# Antibody Fv variants against ClpS

The target is the ATP-dependent Clp protease adapter protein ClpS.

Target sequence: MVMVVNTSSPSPGGAAVIEKQSERVRKRSPRYKVLLHNDPVNTMEYVVTTLQQVVPQLSEQDAMAVMLEAHNTGVGLVIVCDLEPAEFYCETLKAKGLTSTLEPES

Starting Fv, with its heavy and light chains each numbered sequentially: VH: EVQLVQSGAEVKKPGSSVKVSCKASGGNFRLSIISWVRQAPGQGLEWMGGIIILLGTTNYAQKFQGRVTITADESTSTAYMELSSLRSEDTAVYYCARPIGIPWALDIWGQGTLVTVSS VL: NFMLTQPHSVSESPGKTVTISCTRSSGSISGYNVYWYQQRPGSAPTTVIYRGTNRPSGVPDRFSGSIDSSSNSASLTISGLKTEDEADYYCQSSDDSPKYYVFGGGTKLTVL

In silico complex, binder last:
């Protein structure tokens, strides 16, 4: 949810030349990929609807695209997020009979 | 119960077009992939193309590229295949088929539509 | 483009075993799912093997599928042949290029 990148603004707009003291560069939290693997058992409808139930941010079209990627290439990217929600999504997808893993975004 | 019901047989002249319909009942049409497969008399199965309904994405076999158009109407749960510039060698039974219970297998088939192209 | 090549026909006596091959012309056979369909005269095809080796519910266990990477081929094996197995058999596979499905040319199985 929080995407905060504070930019240093080397050329501020015109009315006053006030340069803030240097802002601390904030270290971003590590991000994780939630992956869906090819499904040999479940129907396309079950996979699409389950993806949306677990990850409500996915549109129906997004969920379909993820499923097709998993089928065509072996793995599809569900979402990139912080570790805690990524663990929840991955475990919930597995609990619903889908094959899911996590990996760091890098 | 999932079924695919196709339009009736047609007799066409060379150079004309044919549009075959495939009405789905049962299941979720919006989340379907519909393939079209034809079979000339005494010949094998030949995949012509398919449509991913939700995305509107079509893929056509190279042999039919430029002559085949596959469409779908979600409001009527009906897919269509139109083949133009018909020749006598296009005489065949045309099937629509979709995966349902076995992922990506064509496990539900329509009854087939005979299209005869003769002068 | 790739092709799937099957023998045009095979025959064998009831009770015996027959194997129908399906050879992929380019790309690895094991890199893509292989399906087998049975078609009796006047009927639409039905699936007898999916994903190379699996049987749908209702398909007898005397039907089996295998993949041989060294010959780049898939095989359908039918043991304990029955006269009702007389049909045309098609393999099918796909790839990531503009084609979604490719069928083999089909094999006519004659029992007796």
């Amino acid at each position: 949810m929080v995407m905060v990148v504070n930019t240093s603004s080397p050329s501020p707009g015109g009315a006053a030349v006030i340069e803030k003291q240097s802002e601390r560069v904030r270290k971003r939290s590590p991000r994780y990929k939630v992956l869906l693997h090819n499904d040999p058992v479940n129907t396309m409808e079950y996979v699409v609807t389950t993806l949306q139930q677990v990850v409500p941010q996915l549109s129906e079209q997004d969920a379909m695209a993820v499923m097709l990627e998993a089928h065509n290439t072996g793995v599809g990217l569900v979402i990139v997020c912080d570790l805690e929600p990524a663990e929840f999504y991955c475990e919930t997808l597995k609990a619903k009979g889908l094959t899911s893993t996590l990996e760091p975004e890098s | 119960e999932v079924q695919l019901v196709q339009s009736g047989a047609e007799v066409k002249k060379p150079g004309s077009s044919v549009k075959v319909s495939c009405k789905a009942s049962g299941g979720n049409f919006r989340l379907s992939i519909i393939s079209w497969v034809r079979q000339a008399p005494g010949q094998g199965l030949e995949w012509m193309g398919g449509i991913i309904i939700l995305l509107g994405t079509t893929n056509y076999a190279q042999k039919f590229q430029g002559r085949v158009t596959i469409t779908a109407d979600e409001s009527t749960s009906t897919a269509y295949m139109e083949l133009s510039s018909l020749r006598s060698e296009d005489t065949a039974v045309y099937y629509c088929a979709r995966p349902i219970g076995i992922p990506w297998a064509l496990d539900i088939w329509g009854q087939g539509t005979l299209v005869t192209v003769s002068s | 483009n790739f092709m799937l090549t099957q023998p045009h026909s095979v025959s064998e006596s009831p009770g015996k075993t027959v194997t129908i091959s399906c050879t992929r012309s380019s790309g690895s056979i094991s890199g893509y799912n292989v399906y087998w369909y049975q078609q009796r005269p006047g009927s639409a095809p039905t699936t007898v093997i999916y994903r190379g080796t699996n049987r749908p519910s209702g398909v007898p266990d005397r039907f089996s599928g295998s993949i041989d990477s060294s010959s780049n081929s898939a095989s359908l094996t039918i043991s304990g042949l029955k006269t009702e197995d007389e049909a045309d058999y098609y393999c099918q596979s796909s790839d990531d290029s503009p084609k979604y499905y490719v069928f083999g040319g089909g094999t006519k199985l004659t029992v007796l």

All structures and binding effects described here are computed predictions, and none has been measured.

## 1. Heavy N28F and light R51K

In the variant with heavy N28F and light R51K, the predicted interaction with the target is preserved. Heavy Phe28 lies against target Glu45, as the asparagine does. Light Lys51 keeps the positive charge but only grazes target Pro40, where arginine makes fuller contact. The starting design remains the baseline.

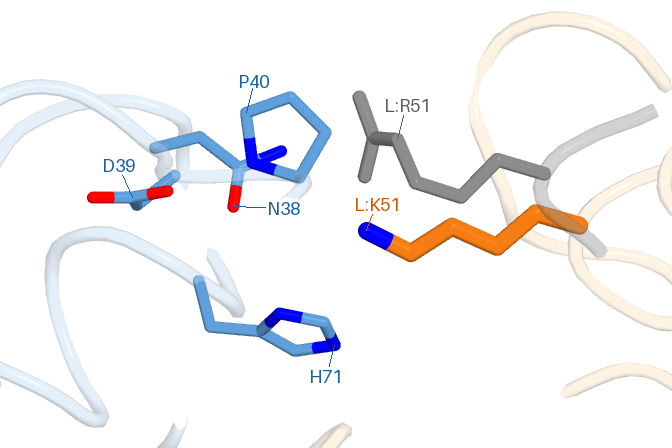
Light R51K near target Asn38, Asp39, Pro40 and His71, with the old side chain gray, the new one orange and the target blue. The close-ups each come from a single predicted structure, whose polar contacts are dashed; only those that persist from model to model count as bonds in the text.

## 2. Heavy L55N

Checked in silico, heavy L55N looks like a wash. The leucine covers target Gln61 and Met64, whereas the polar asparagine just reaches Gln61. Heavy Ile33 picks up contact with Met64, which may offset the loss. The change is not kept.

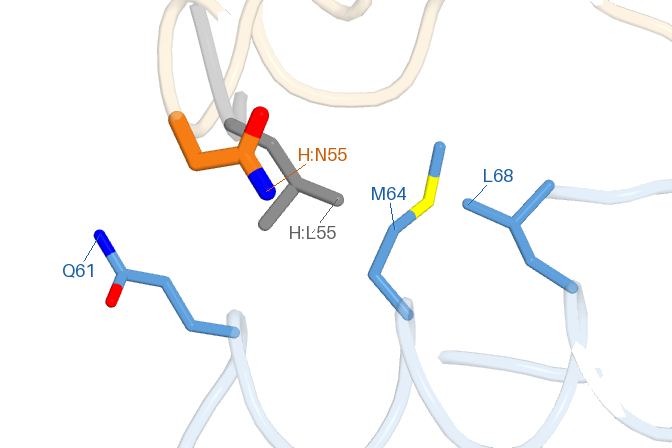
Heavy L55N with target Gln61, Met64 and Leu68.

## 3. Heavy I52F, heavy I100Q and light N33S

With heavy I52F, heavy I100Q and light N33S installed, the Fv is expected to prove a far inferior binder. In the baseline, heavy Ile52 rests on target Leu68, heavy Ile100 skims target Thr43, and light Asn33 brushes target Asn38 and His71. The variant cannot be placed reliably on the target. Crowding by the phenylalanine is one possible cause, but no change is tested alone. All three are dropped.

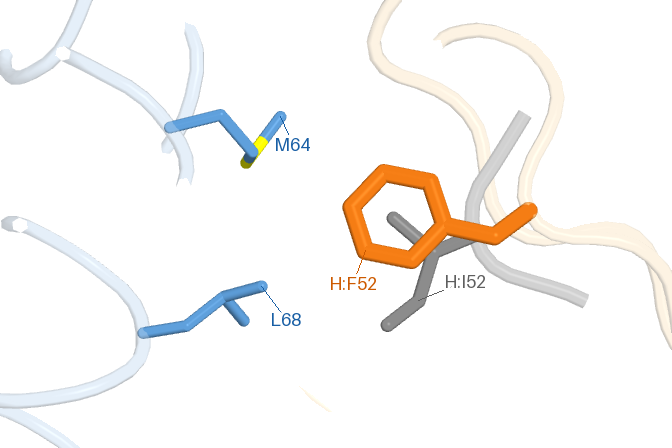
Heavy I52F beside target Met64 and Leu68.

## 4. Light G52A

In the light G52A variant, modelled binding stays about the same. Neither glycine nor alanine makes lasting contact with the target. A hydrogen bond appears elsewhere, between light Lys99 and target Asn72, without evident benefit. The baseline keeps glycine.

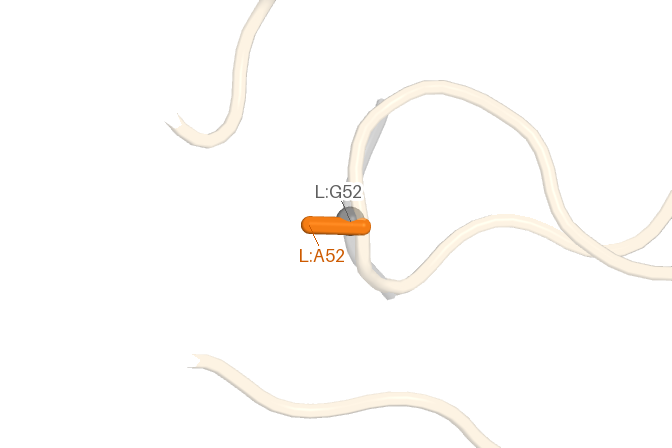
Light G52A, with the old binder laid onto the new pose and no target residue close enough to draw.

## 5. Heavy P99G

Checked in silico, heavy P99G looks like a major downgrade. The proline in CDR-H3 presses against target Met44, and with glycine no dependable binding pose emerges. Glycine removes both a nonpolar surface and a restraint on the backbone, and either loss could unsettle the loop. Proline stays.

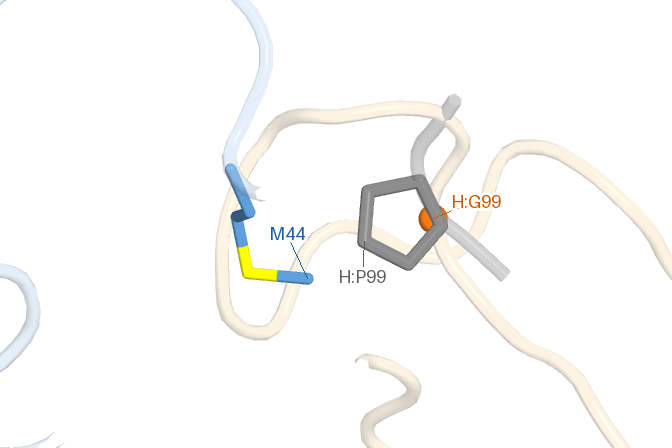
Heavy P99G next to target Met44.

## 6. Heavy N28H

With heavy N28H installed, the Fv is predicted to be an equivalent binder. Histidine keeps the contact with target Glu45 and adds a hydrogen bond to it. Heavy Gly101 and light Arg51 gain hydrogen bonds to the target backbone at Met44 and Pro40 respectively, and heavy Pro103 meets target Met67, while heavy Leu31 loses target Val48. The extra contacts bring no clear advantage, and the baseline stands.

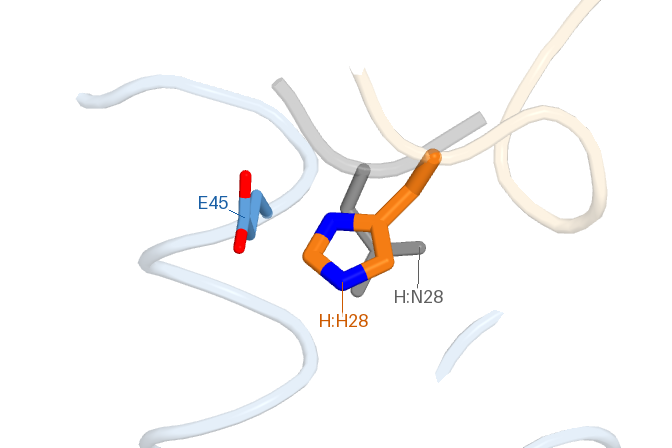
Heavy N28H beside target Glu45.

## 7. Heavy W104Y and light P98F

In the variant with heavy W104Y and light P98F, the predicted interaction is strengthened. Heavy Trp104 in CDR-H3 touches target Met44, Met67 and His71. The smaller tyrosine sits against Leu68 and His71, and neighbouring heavy Pro103 takes up Met67.

Light position 98 in CDR-L3 has no stable target contact before or after in this comparison. A better fit of CDR-H3 is therefore a plausible reason, though the two changes are not separated. Both enter the baseline.

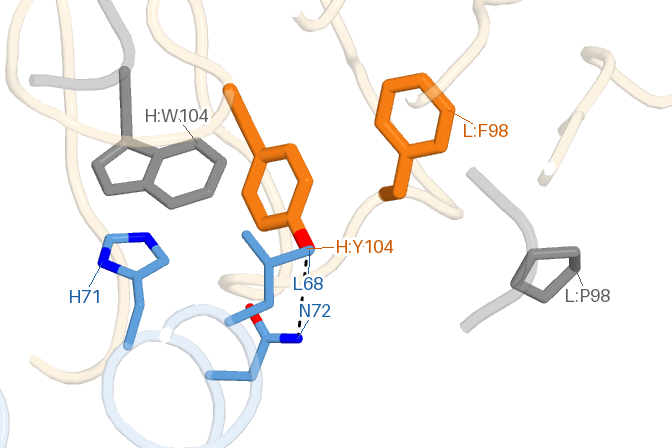
Heavy W104Y and light P98F with target Leu68, His71 and Asn72, the old binder laid onto the new pose.

## 8. Heavy L31D, heavy P103M and light R51L

Checked in silico, the combination of heavy L31D, heavy P103M and light R51L looks like a severe downgrade, with no trustworthy pose. In the baseline, heavy Leu31 nestles among target Glu45, Val48 and Glu60, and heavy Pro103 among target Met44, Met67, Leu68 and His71. Light Arg51 has no persistent contact at this stage.

An aspartate near two glutamates could be repelled, and methionine could disturb the loop shape that proline sets. The loss cannot be assigned to one change, and none is kept.

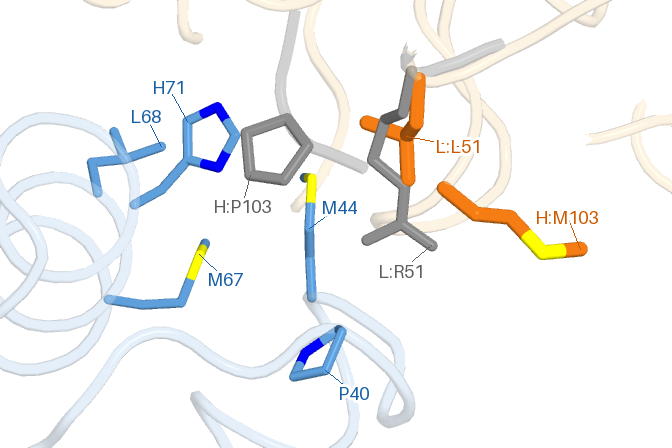
Heavy P103M and light R51L laid onto the earlier pose, with target Pro40, Met44, Met67, Leu68 and His71.

## 9. Light D96Y

With light D96Y installed, the Fv is expected to bind about equally well. Aspartate and tyrosine both make only glancing contact with target Asn72, suggesting that this CDR-L3 position is too peripheral for the swap to matter. Aspartate stays.

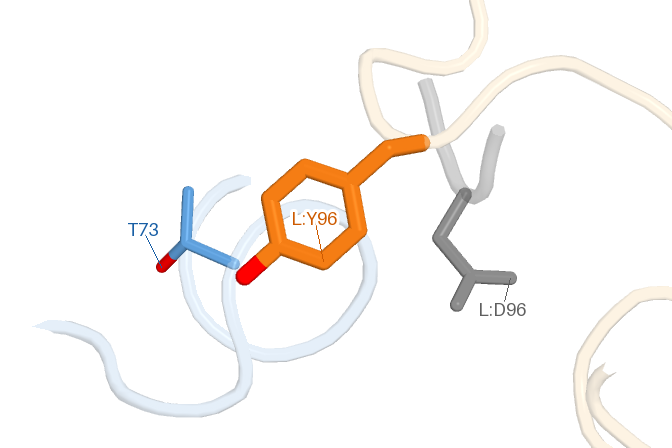
Light D96Y near target Thr73, with the old binder laid onto the new pose.

## 10. Heavy R30N

In the heavy R30N variant, the predicted interaction is greatly weakened. The arginine in CDR-H1 forms a salt bridge with target Glu60, which the short, neutral asparagine cannot reproduce. The variant has no reliable pose, so this charge pair probably helps anchor the Fv. Arginine is retained.

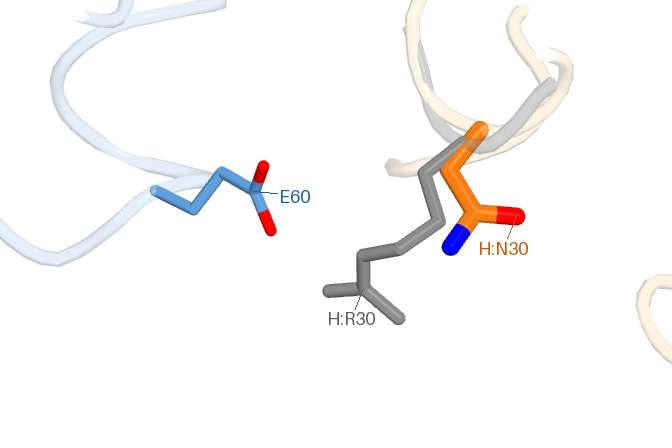
Heavy R30N with target Glu60.

## 11. Heavy L54V

Checked in silico, heavy L54V looks like an upgrade. Valine in CDR-H2 meets the same target residues as leucine: Glu60, Gln61 and Met64. The contacts do not explain the gain, although a shorter, less flexible side chain may settle more easily against this helix. The change joins the baseline.

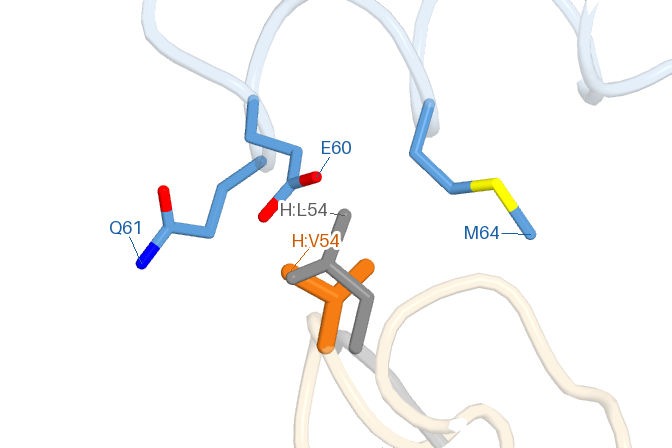
Heavy L54V against target Glu60, Gln61 and Met64.

## 12. Heavy P103F

With heavy P103F installed, the Fv is predicted to be a much poorer binder. Proline fits against target Met44, Met67, Leu68 and His71. Phenylalanine keeps His71 but otherwise lies along the target loop at Asn38, Asp39 and Pro40. Heavy Gly101 also loses its backbone hydrogen bond with target Met44, and heavy Tyr104 loses target Leu68. The large ring seems to push CDR-H3 out of place, and it is not kept.

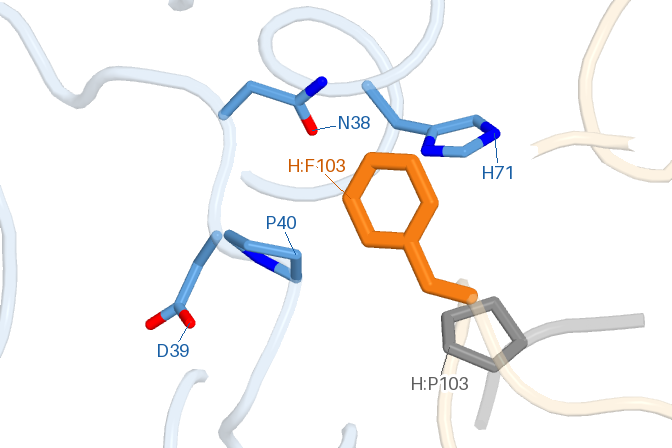
Heavy P103F with target Asn38, Asp39, Pro40 and His71, the old binder laid onto the new pose.

## 13. Light F98K

In the light F98K variant, the computed interaction is preserved. Light Phe98 touches target Asn72 in the current baseline, and lysine does the same, perhaps through its long aliphatic stem. An aromatic ring appears unnecessary here, but the baseline keeps phenylalanine.

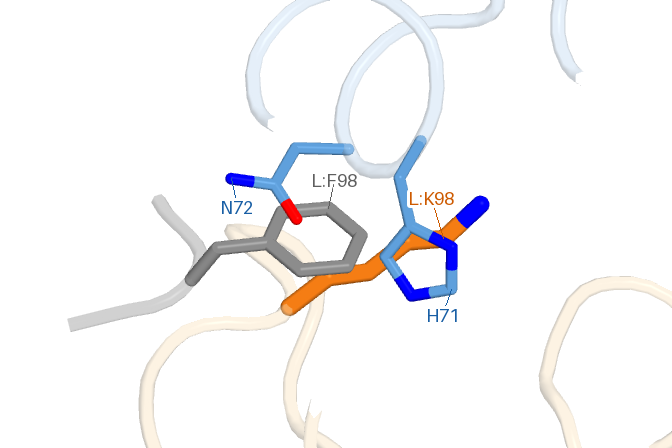
Light F98K near target His71 and Asn72.

## 14. Heavy Y104N and light F98L

Checked in silico, heavy Y104N with light F98L looks like a downgrade. Heavy Tyr104 now spans target Leu68, His71 and Asn72 and hydrogen-bonds to Asn72, whereas asparagine scarcely reaches His71. Light Leu98 maintains contact with target Asn72, and heavy Val54 gains a backbone hydrogen bond to target Gln61. Since light position 98 tolerates lysine, losing the tyrosine is the likelier cause, though it is not isolated. Neither change is kept.

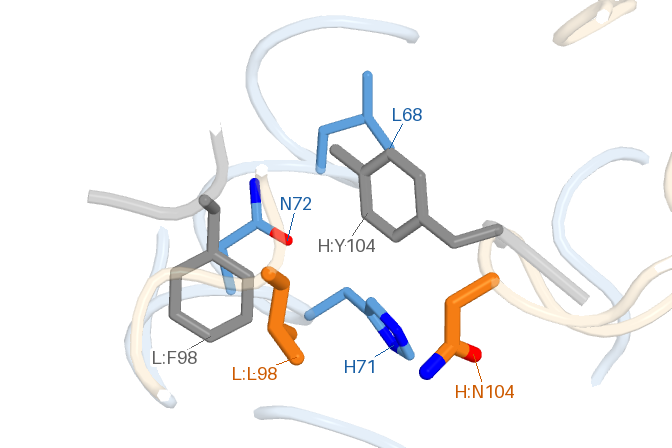
Heavy Y104N and light F98L with target Leu68, His71 and Asn72.

## 15. Heavy G56D, heavy I102D and light S94T

With heavy G56D, heavy I102D and light S94T installed, the Fv is expected to prove a superior binder. Heavy Ile102 has no lasting target contact, but aspartate leans against target His71 and hydrogen-bonds to it, a pairing that suits a carboxylate and an imidazole. Heavy position 56 and light position 94 remain without steady contacts.

Heavy Ile100 gains a backbone hydrogen bond with target Met44, while heavy Ile52 and Tyr104 lose target Leu68 and heavy Pro103 loses target Met67. The new hydrogen bonds may outweigh these losses, but no single change can be credited. All three are carried forward.

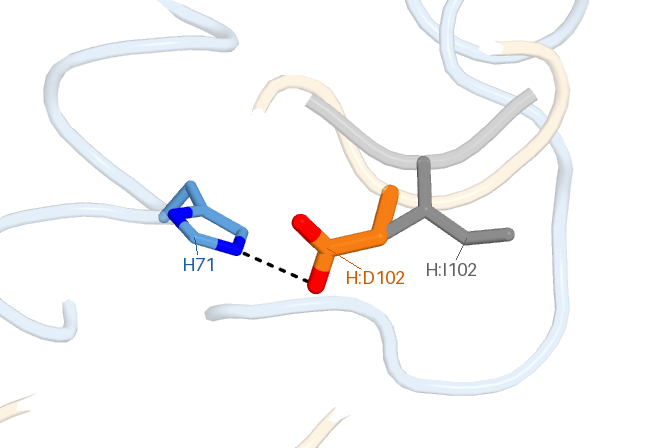
Heavy I102D beside target His71.

## Final design and what the predictions favor

The best design is variant 15, which carries heavy L54V, G56D, I102D and W104Y with light S94T and P98F. It is predicted to bind far better than the starting Fv, and its interface is modelled with confidence.

Final Fv: VH: EVQLVQSGAEVKKPGSSVKVSCKASGGNFRLSIISWVRQAPGQGLEWMGGIIIVLDTTNYAQKFQGRVTITADESTSTAYMELSSLRSEDTAVYYCARPIGDPYALDIWGQGTLVTVSS VL: NFMLTQPHSVSESPGKTVTISCTRSSGSISGYNVYWYQQRPGSAPTTVIYRGTNRPSGVPDRFSGSIDSSSNSASLTISGLKTEDEADYYCQSTDDSFKYYVFGGGTKLTVL

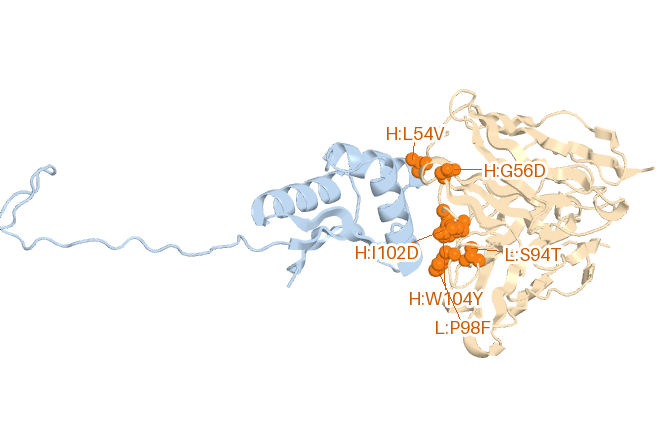
The final complex, with the target pale blue, the binder pale orange and the side chains that differ from the start as orange spheres.

The predictions favor an interface carried mainly by the heavy chain. In CDR-H3, they favor prolines at heavy 99 and 103 against target Met44, whose backbone pairs with those of heavy Ile100 and Gly101. Near target His71 and Asn72, the preferred design offers aspartate at heavy 102 and tyrosine at heavy 104, although each arrives alongside other changes.

Along the target helix from Glu60 to Met64, the models favor arginine at heavy 30 for the salt bridge and valine over leucine at heavy 54. Aliphatic side chains at heavy 31, 33 and 52 cover the surface around target Val48, Met44 and Met64. Light Asn33 and Arg51 add hydrogen bonds to target His71 and the Asp39 backbone respectively. Heavy 28 and 55 and light 52, 96 and 98 tolerate the single changes tried.

The predictions argue against giving up the heavy Arg30 salt bridge, placing glycine at heavy 99 or putting a bulky ring at heavy 103. With less certainty, because the changes come in groups, they also disfavor an acid at heavy 31, phenylalanine at heavy 52 and a small polar side chain at heavy 104.